# Reading a Binder Residue by Residue: Replacements Against a (p)ppGpp Synthetase/Pyrophosphohydrolase

The target is the bifunctional (p)ppGpp synthetase/guanosine-3',5'-bis(diphosphate) 3'-pyrophosphohydrolase, possibly a single domain of it.

Target sequence: MYEALFKRIKSTDFPLKCRGMYYFSKGRHAHQERKGSGFPYFVHPRGVAYIVMEHGGSVDQINAALAHDLLEDTETSYLEIMAVGNSEHCADLCTELRNNEILKEEMGKEAYITEKLLKMSEEALLIKLADMVYNSYDQPGEKALNRMYKNVCTLLLKRKLNDKCKELANLVILA

Starting binder, the first parent: MSERERLREQLKELEELLKKFAKKIKELEKQGDIEERAEYIRKFRRLAHFYKVFEEMEEEDEEKEEEKQ

Modelled complex:
């Protein structure tokens, strides 16, 4: 279902308040391609934002999904995200989703991701689960699928998920 | 409810879902719905893979609990 839609998503599929971030994120990723496929990188944050929207995400969450890789992958600042999204909360969600590469190396990837998933706000967690849903539809390799499944298992065992997050977790499993 | 009880409940729910998918696959085979049957087989394989990962994590947690005691 989502796989066929990802290629047809347009800015007009999103709320009016999200279209500024749509084009901002598209522009900032314009020189970036997905490794392997060569597709424009923007298809990823666009698809994640679409999933967030379809599963009841707020304007801030949809905008944060569109912007979630900008801090790591581009020369975009917190203040730029805050201004384009017209929301400090949107920029805070992007910051929460950002990986701390120094700490990740010190702890080890698995331990870092596990702790982050257990401590993440429910609002950011929805976006993270939507990211995993997108990746589970994007022909994941066996190692990538194993890792996503471990992450979902961790959440189910050690954290109570609200209904929206449970819905996305099920899609990760059954994509 | 304890973490171990939640894990056992989750595994039980996954087993029941696997059984429901297997039953649905047999029904679709009798109906000759090739495309929908293929979709349920794919979902069944994904669910079985997830169940195995979940079971392996439960075994790891038991080993860590025993080492602490």
């Amino acid at each position: 279902m989502y796989e066929a839609l990802f290629k047809r998503i347009k800015s007009t599929d999103f709320p009016l308040k999200c279209r500024g971030m749509y084009y901002f994120s598209k522009g900032r990723h314009a020189h970036q391609e997905r490794k392997g496929s060569g597709f424009p990188y923007f298809v990823h944050p666009r698809g994640v934002a679409y999933i967030v929207m379809e599963h009841g995400g707020s304007v801030d969450q949809i905008n944060a999904a569109l912007a979630h890789d900008l801090l790591e992958d581009t020369e975009t600042s917190y203040l730029e995200i805050m201004a384009v999204g017209n929301s400090e909360h949107c920029a805070d969600l992007c910051t929460e989703l950002r990986n701390n590469e120094i700490l990740k190396e010190e702890m080890g990837k698995e331990a870092y991701i596990t702790e982050k998933l257990l401590k993440m706000s429910e609002e950011a967690l929805l976006i993270k689960l939507a990211d995993m849903v997108y990746n589970s539809y994007d022909q994941p390799g066996e190692k990538a699928l194993n890792r996503m499944y471990k992450n979902v298992c961790t959440l189910l065992l050690k954290r109570k998920l609200n209904d929206k997050c449970k819905e996305l977790a099920n899609l990760v499993i059954l994509a | 409810m304890s973490e171990r009880e939640r894990l056992r409940e989750q595994l039980k729910e996954l087993e029941e879902l696997l059984k429901k998918f297997a039953k649905k696959i047999k029904e679709l085979e009798k109906q000759g719905d090739i495309e929908e049957r293929a979709e349920y087989i794919r979902k069944f394989r994904r669910l079985a893979h997830f169940y195995k990962v979940f079971e392996e994590m439960e075994e790891e947690d038991e080993e860590k609990e025993e080492e602490k005691q």

Nothing here is measured: the structures are modelled, and every reported effect rests on how a structure prediction model rates the interface.

## Round 1: E3Y, H49T and F50I

Three replacements arrive together. On the binder's first helix, E3 lies against the target's K158. On the second helix, H49 packs against L145 and Y149 and hydrogen-bonds to N146, while its neighbor F50 fills a greasy patch made by Y149, V152, C153, L156 and I173.

If all three are introduced, the predicted verdict for binding is impairment, and a large one. The parent stays as it is. The model no longer places the binder dependably, so no new contacts can be read. Isoleucine is greasy but has no aromatic ring, which may matter at position 50, though the trio cannot be separated here.

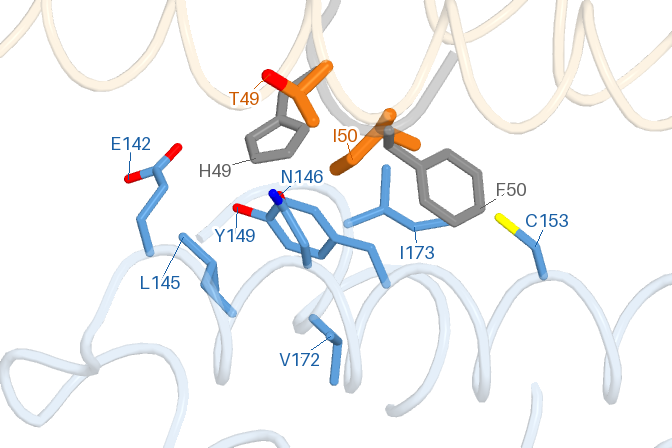
F50I and H49T on the binder, with old side chains gray, new ones orange and the target's E142, L145, N146, Y149, C153, V172 and I173 blue. Each close-up shows one of several predicted models, with close polar atoms joined by dashes; some don't hold up in repeat predictions, and the text doesn't count them.

## Round 2: R6D and R46I

Both replacements remove an arginine. R6, on the first helix, hydrogen-bonds to the backbone of the target's L157. R46, on the second, hydrogen-bonds to the backbone of S136 and A175 and packs on L145; its own backbone also hydrogen-bonds to Y149.

Predicted binding by the double variant trails that of the parent by a wide margin, and the parent is kept. The variant has no trustworthy pose. Aspartate reverses the charge at position 6 and isoleucine cannot hydrogen-bond through its side chain at 46, so either loss could contribute; the pair does not say which dominates.

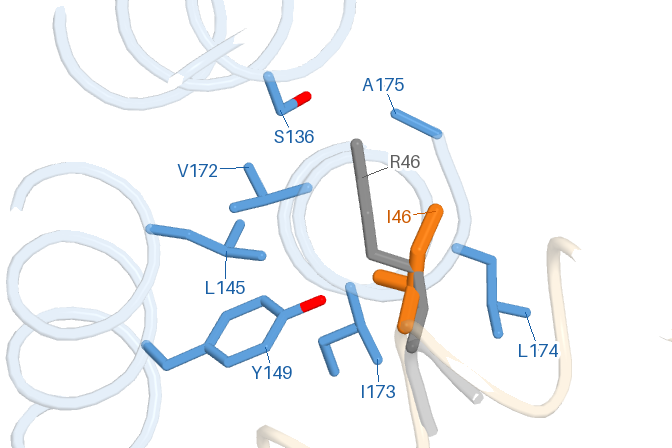
R46I laid onto the parent's pose, with the target's S136, L145, Y149, V172, I173, L174 and A175.

## Round 3: K43F and L47Y

These two positions sit one turn apart on the second helix. K43 only grazes the target's L174, whereas L47 packs on that same residue. Both replacements bring in an aromatic ring.

In the prediction, K43F with L47Y appears to impair binding to the target, plainly though not as severely as in the rounds before. The parent is retained. With no reliable placement, the new contacts are unknown. The added bulk may be hard to fit near L174, but which ring is responsible remains open.

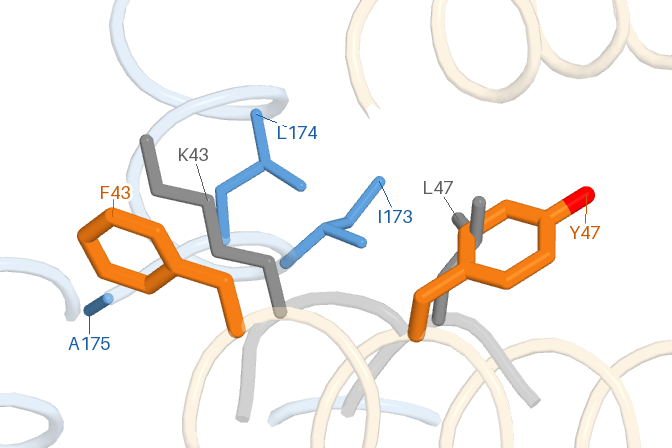
K43F and L47Y on the binder, with the target's I173, L174 and A175.

## Round 4: R6V

This round changes position 6 alone. In the parent, the side chain of R6 hydrogen-bonds to the backbone of the target's L157. Valine is shorter, uncharged and greasy.

Consider R6V relative to the parent: the predicted affinity of the binder for the target is lowered, by a plain margin. R6 therefore stays. The model offers no dependable pose for the variant. The likely reason is that valine's side chain cannot form the hydrogen bond that arginine supplies.

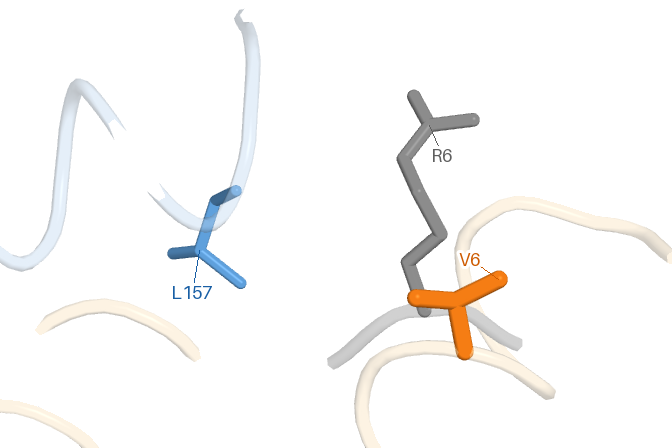
R6V on the binder's first helix, with the target's L157.

## Round 5: F50L

F50 is now replaced on its own. Its ring touches five target residues: Y149, V152, C153, L156 and I173. Leucine keeps the greasy character but gives up the aromatic ring.

The F50L variant is predicted to be a much weaker binder than the parent, so F50 remains. No confident placement survives from which to read its contacts. Since leucine is also hydrophobic, greasiness alone seems not to be enough here; the flat aromatic ring probably matters too.

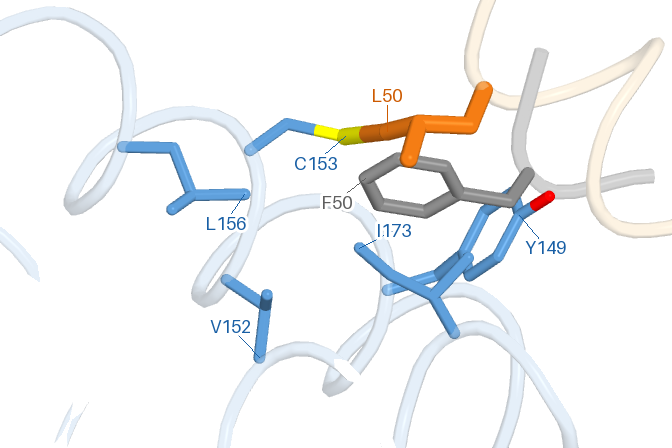
F50L on the binder's second helix, with the target's Y149, V152, C153, L156 and I173.

## Round 6: M57N

M57 sits two turns further along the second helix from F50 and packs against the target's K150 and C153. Asparagine is shorter and polar.

If M57N is introduced, the predicted verdict for binding is impairment, again a large one, and the parent does not change. The variant's pose is too uncertain to show what asparagine touches. A plausible reading is that a short polar side chain cannot replace the long, greasy reach of methionine.

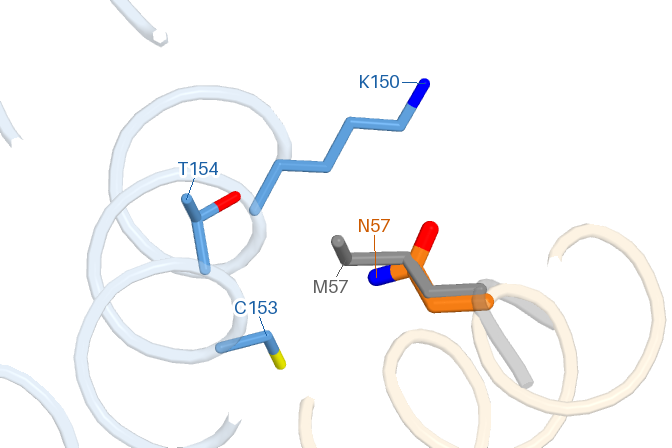
M57N laid onto the parent's pose, with the target's K150, C153 and T154.

## Round 7: F21L and V53T

F21, on the first helix, packs on the target's L174. V53, on the second, packs on Y149 and K150. Leucine removes a ring at one site; threonine is close to valine in size but adds a polar hydroxyl at the other.

Predicted binding by this pair falls far behind that of the parent, which is carried on unchanged. The model cannot settle the variant at the interface. Both replacements weaken greasy character or aromatic surface, so both are suspects, and this round alone cannot divide the blame.

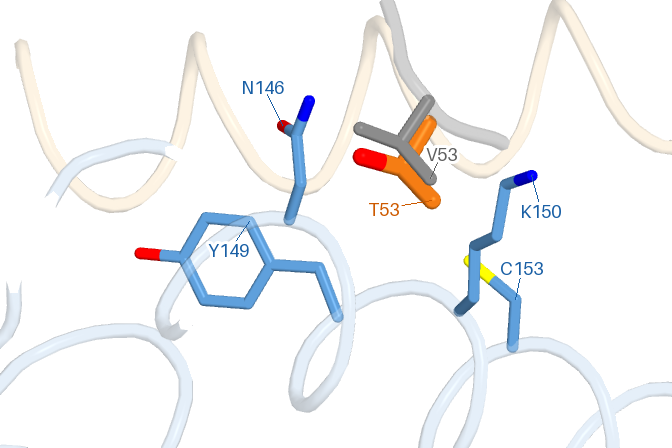
V53T laid onto the parent's pose, with the target's N146, Y149, K150 and C153.

## Round 8: R46M

Position 46 returns, this time alone. R46 hydrogen-bonds through its side chain to the backbone of the target's S136 and A175, packs on L145, and uses its own backbone to reach Y149. Methionine is similarly long, but uncharged.

R46M appears, in the prediction, to impair binding to the target severely. R46 is kept. No steady pose is available for the variant. Because methionine preserves much of the length, the loss more likely comes from the missing charge and side-chain hydrogen bonds.

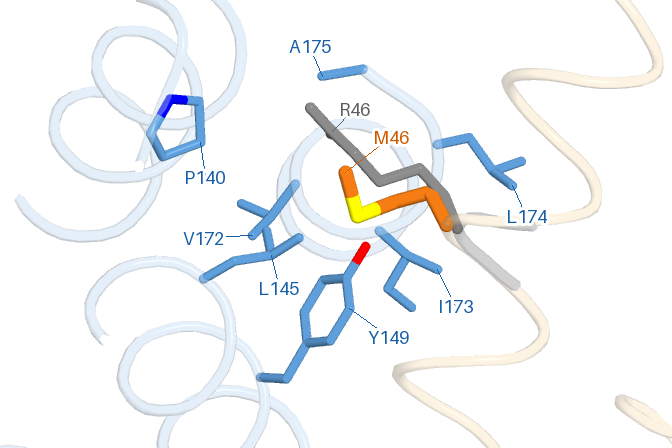
R46M laid onto the parent's pose, with the target's P140, L145, Y149, V172, I173, L174 and A175.

## Round 9: F54M

F54 sits on the second helix, one turn after F50, and packs on the target's C153 and L157. Methionine trades the ring for a flexible, still greasy chain.

Consider F54M relative to the parent: the predicted affinity of the binder for the target is raised, by a plain margin. This variant becomes the new parent. M54 still packs on C153 but no longer on L157, while the binder's E3 gains a salt bridge with the target's K158. That pairing of opposite charges may help offset the lost contact.

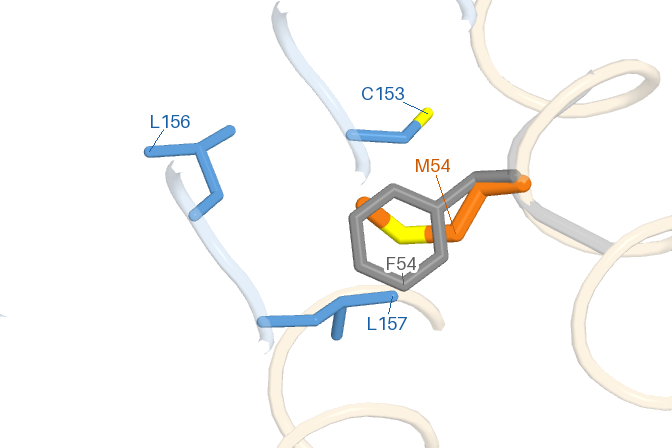
F54M on the binder's second helix, with the target's C153, L156 and L157.

## Round 10: R42H

R42 lies near the start of the second helix. It hydrogen-bonds to the backbone of the target's A175 in the starting design, but has no steady target contact in the current parent. Histidine is shorter and carries less charge, yet can still hydrogen-bond.

The R42H variant is predicted to be a stronger binder than the parent, and it takes over that role. H42 hydrogen-bonds to the backbone of A175, and the binder's R46 gains a hydrogen bond to S136. These added polar contacts are the likely reason.

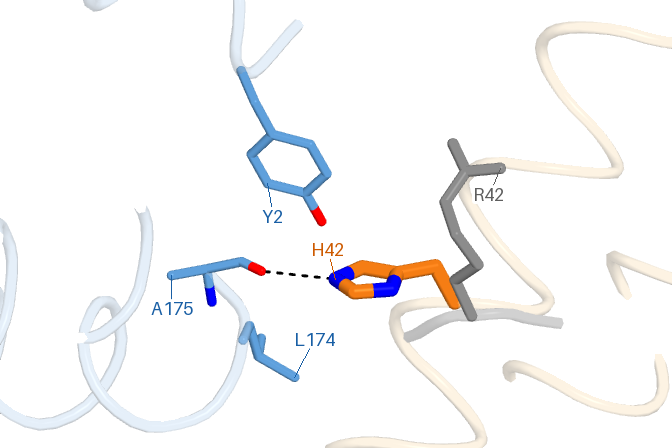
R42H on the binder's second helix, with the target's Y2, L174 and A175.

## Round 11: F50W

Position 50 is tested again, now with a larger aromatic. In the parent, F50 still packs on the target's Y149, V152, C153, L156 and I173.

If F50W is introduced, the predicted verdict for binding is impairment, and a large one. F50 stays. The variant has no dependable pose. Tryptophan keeps aromatic character, so size is the likelier problem: the patch that accepts phenylalanine may have no room for a bigger ring system.

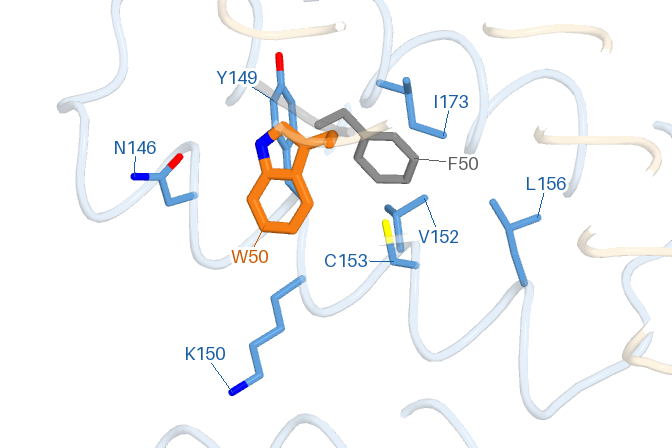
F50W on the binder's second helix, with the target's N146, Y149, K150, V152, C153, L156 and I173.

## Round 12: E39L, L47I and F50Y

All three positions are on the second helix. E39 makes only marginal contact with the target's M1, L47 packs on L174, and F50 covers its familiar five-residue patch. Tyrosine is phenylalanine with a hydroxyl added.

Predicted binding by the triple variant resembles that of the parent, so none of the three is carried forward. L39 has no steady target contact, I47 still packs on L174, and Y50 keeps every F50 contact except L156. Elsewhere, the binder's K43 hydrogen-bonds to the backbone of L174 and M57 packs on K150. The largely preserved contacts fit the unchanged result, though opposing effects could also be hidden within the trio.

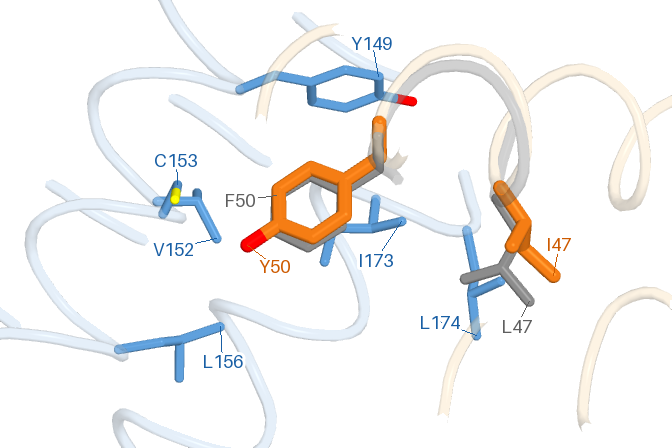
L47I and F50Y on the binder, with the target's Y149, V152, C153, L156, I173 and L174.

## Round 13: D61L and E67A

Both positions lie toward the far end of the binder's second helix, and neither acid steadily touches the target. Each replacement removes a negative charge.

In the prediction, D61L with E67A appears to improve binding to the target by a plain margin, and the pair enters the parent. L61 and A67 make no steady target contact either. Elsewhere, R46 now packs on L174 and A175 and M57 on K150, while F50 loses L156. The altered sites do not explain the gain directly; an indirect effect of the changed charge is possible, and the two replacements cannot be ranked.

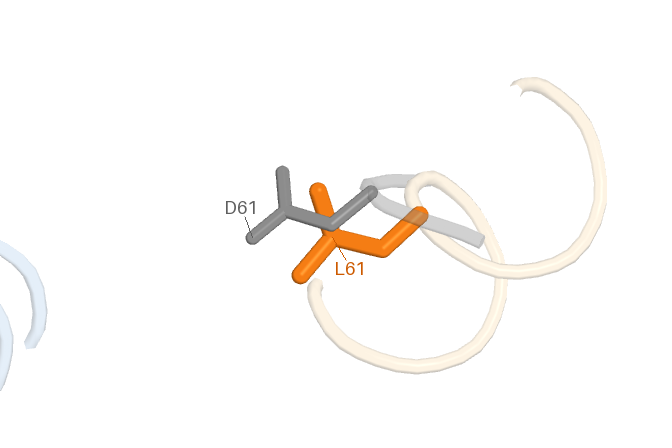
D61L on the binder's second helix, with no target residue near enough to be drawn.

## Round 14: H49R

H49 packs on the target's L145 and Y149 and hydrogen-bonds to N146. Arginine is longer and positively charged.

Consider H49R relative to the parent: the predicted affinity is neither raised nor lowered, and H49 is kept. R49 preserves all of those contacts and adds packing and a salt bridge with the target's E142, while the binder's R46 stops packing on A175. The new charge pairing may be balanced by that loss or by costs the contacts do not show.

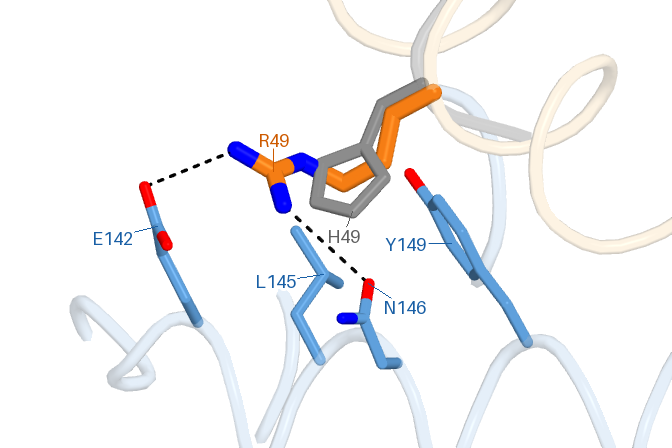
H49R on the binder's second helix, with the target's E142, L145, N146 and Y149.

## Round 15: L7A, E27K and E39L

L7, on the first helix, packs on the target's L157. E27, also on the first helix, and E39, on the second, have no steady target contact. The set shrinks one greasy side chain, reverses one charge and removes another.

The triple variant is predicted to be a stronger binder than the parent, by a plain margin, and replaces it. A7 still packs on L157, now joined by R6; F21 packs on L174, and K43 hydrogen-bonds to that residue's backbone. In exchange, H42 loses its packing on A175, and R46 loses a hydrogen bond to S136 and its packing on L174. Less bulk at position 7 may let R6 settle against L157, but credit for the gain cannot be assigned within the trio.

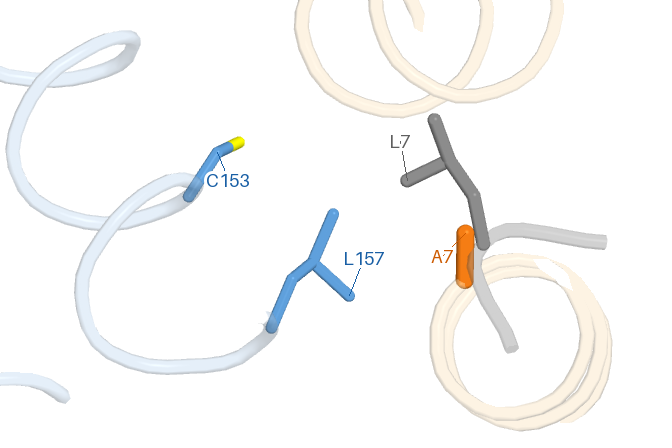
L7A on the binder's first helix, with the target's C153 and L157.

## Round 16: E36L

E36, on the second helix, has no steady target contact. Leucine removes its negative charge and adds a greasy surface.

If E36L is introduced, the predicted verdict for binding is no change, so E36 remains. L36 does not steadily touch the target either. The one shift is that the binder's K64 no longer sits near the like-charged K158 of the target, which brings no visible benefit.

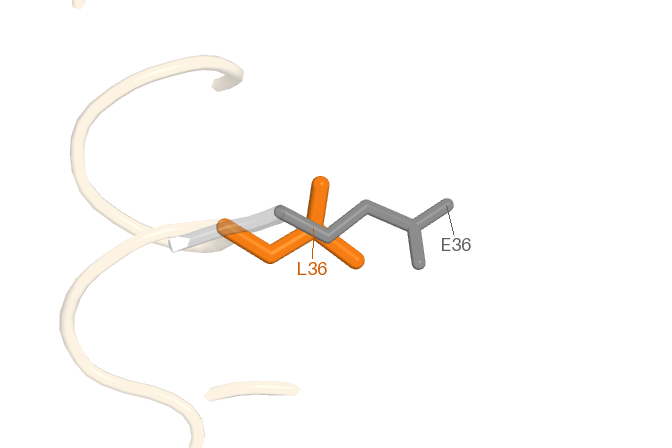
E36L on the binder's second helix, with no target residue near enough to be drawn.

## The Final Design

The best design is the one adopted in round 15. It carries L7A, E27K, E39L, R42H, F54M, D61L and E67A, and its predicted binding is far better than that of the starting design.

Final binder: MSERERAREQLKELEELLKKFAKKIKKLEKQGDIEERALYIHKFRRLAHFYKVMEEMEEELEEKEEAKQ

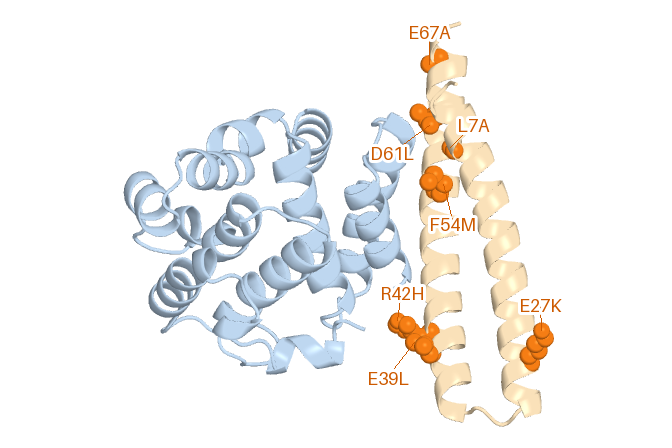
The whole final complex, with the target pale blue, the binder pale orange and the side chains that differ from the start shown as orange spheres.

## What This Target Wants From a Binder

The predictions favor a second helix centered on F50, facing the target's Y149, V152, C153 and I173. This position wants an aromatic ring of about phenylalanine's size. Leucine and tryptophan each fail badly in the model when tried alone, while tyrosine is tolerated in company. Nearby, methionine is favored at 54, and a long greasy side chain at 57 in preference to asparagine.

Around this core, the predictions favor polar side chains that reach the target's backbone: R46 toward S136, R6 toward L157 and H42 toward A175. Replacing R46 with methionine or R6 with valine is costly in the model. At 49, histidine and arginine score alike, both reaching N146.

Some advice stays tentative because replacements came together. Keeping F21, V53 and L47 is prudent, although isoleucine at 47 is tolerated in one combination. Alanine at 7 belongs to a successful set, but its own share is unknown. E3 is worth keeping for its salt bridge with K158.

Away from the contacts, trimming negative charge accompanies two predicted gains, yet E36L adds nothing, so it is no general rule. What the predictions most clearly advise against is losing the ring at 50, overfilling its patch, or exchanging the key arginines for greasy side chains.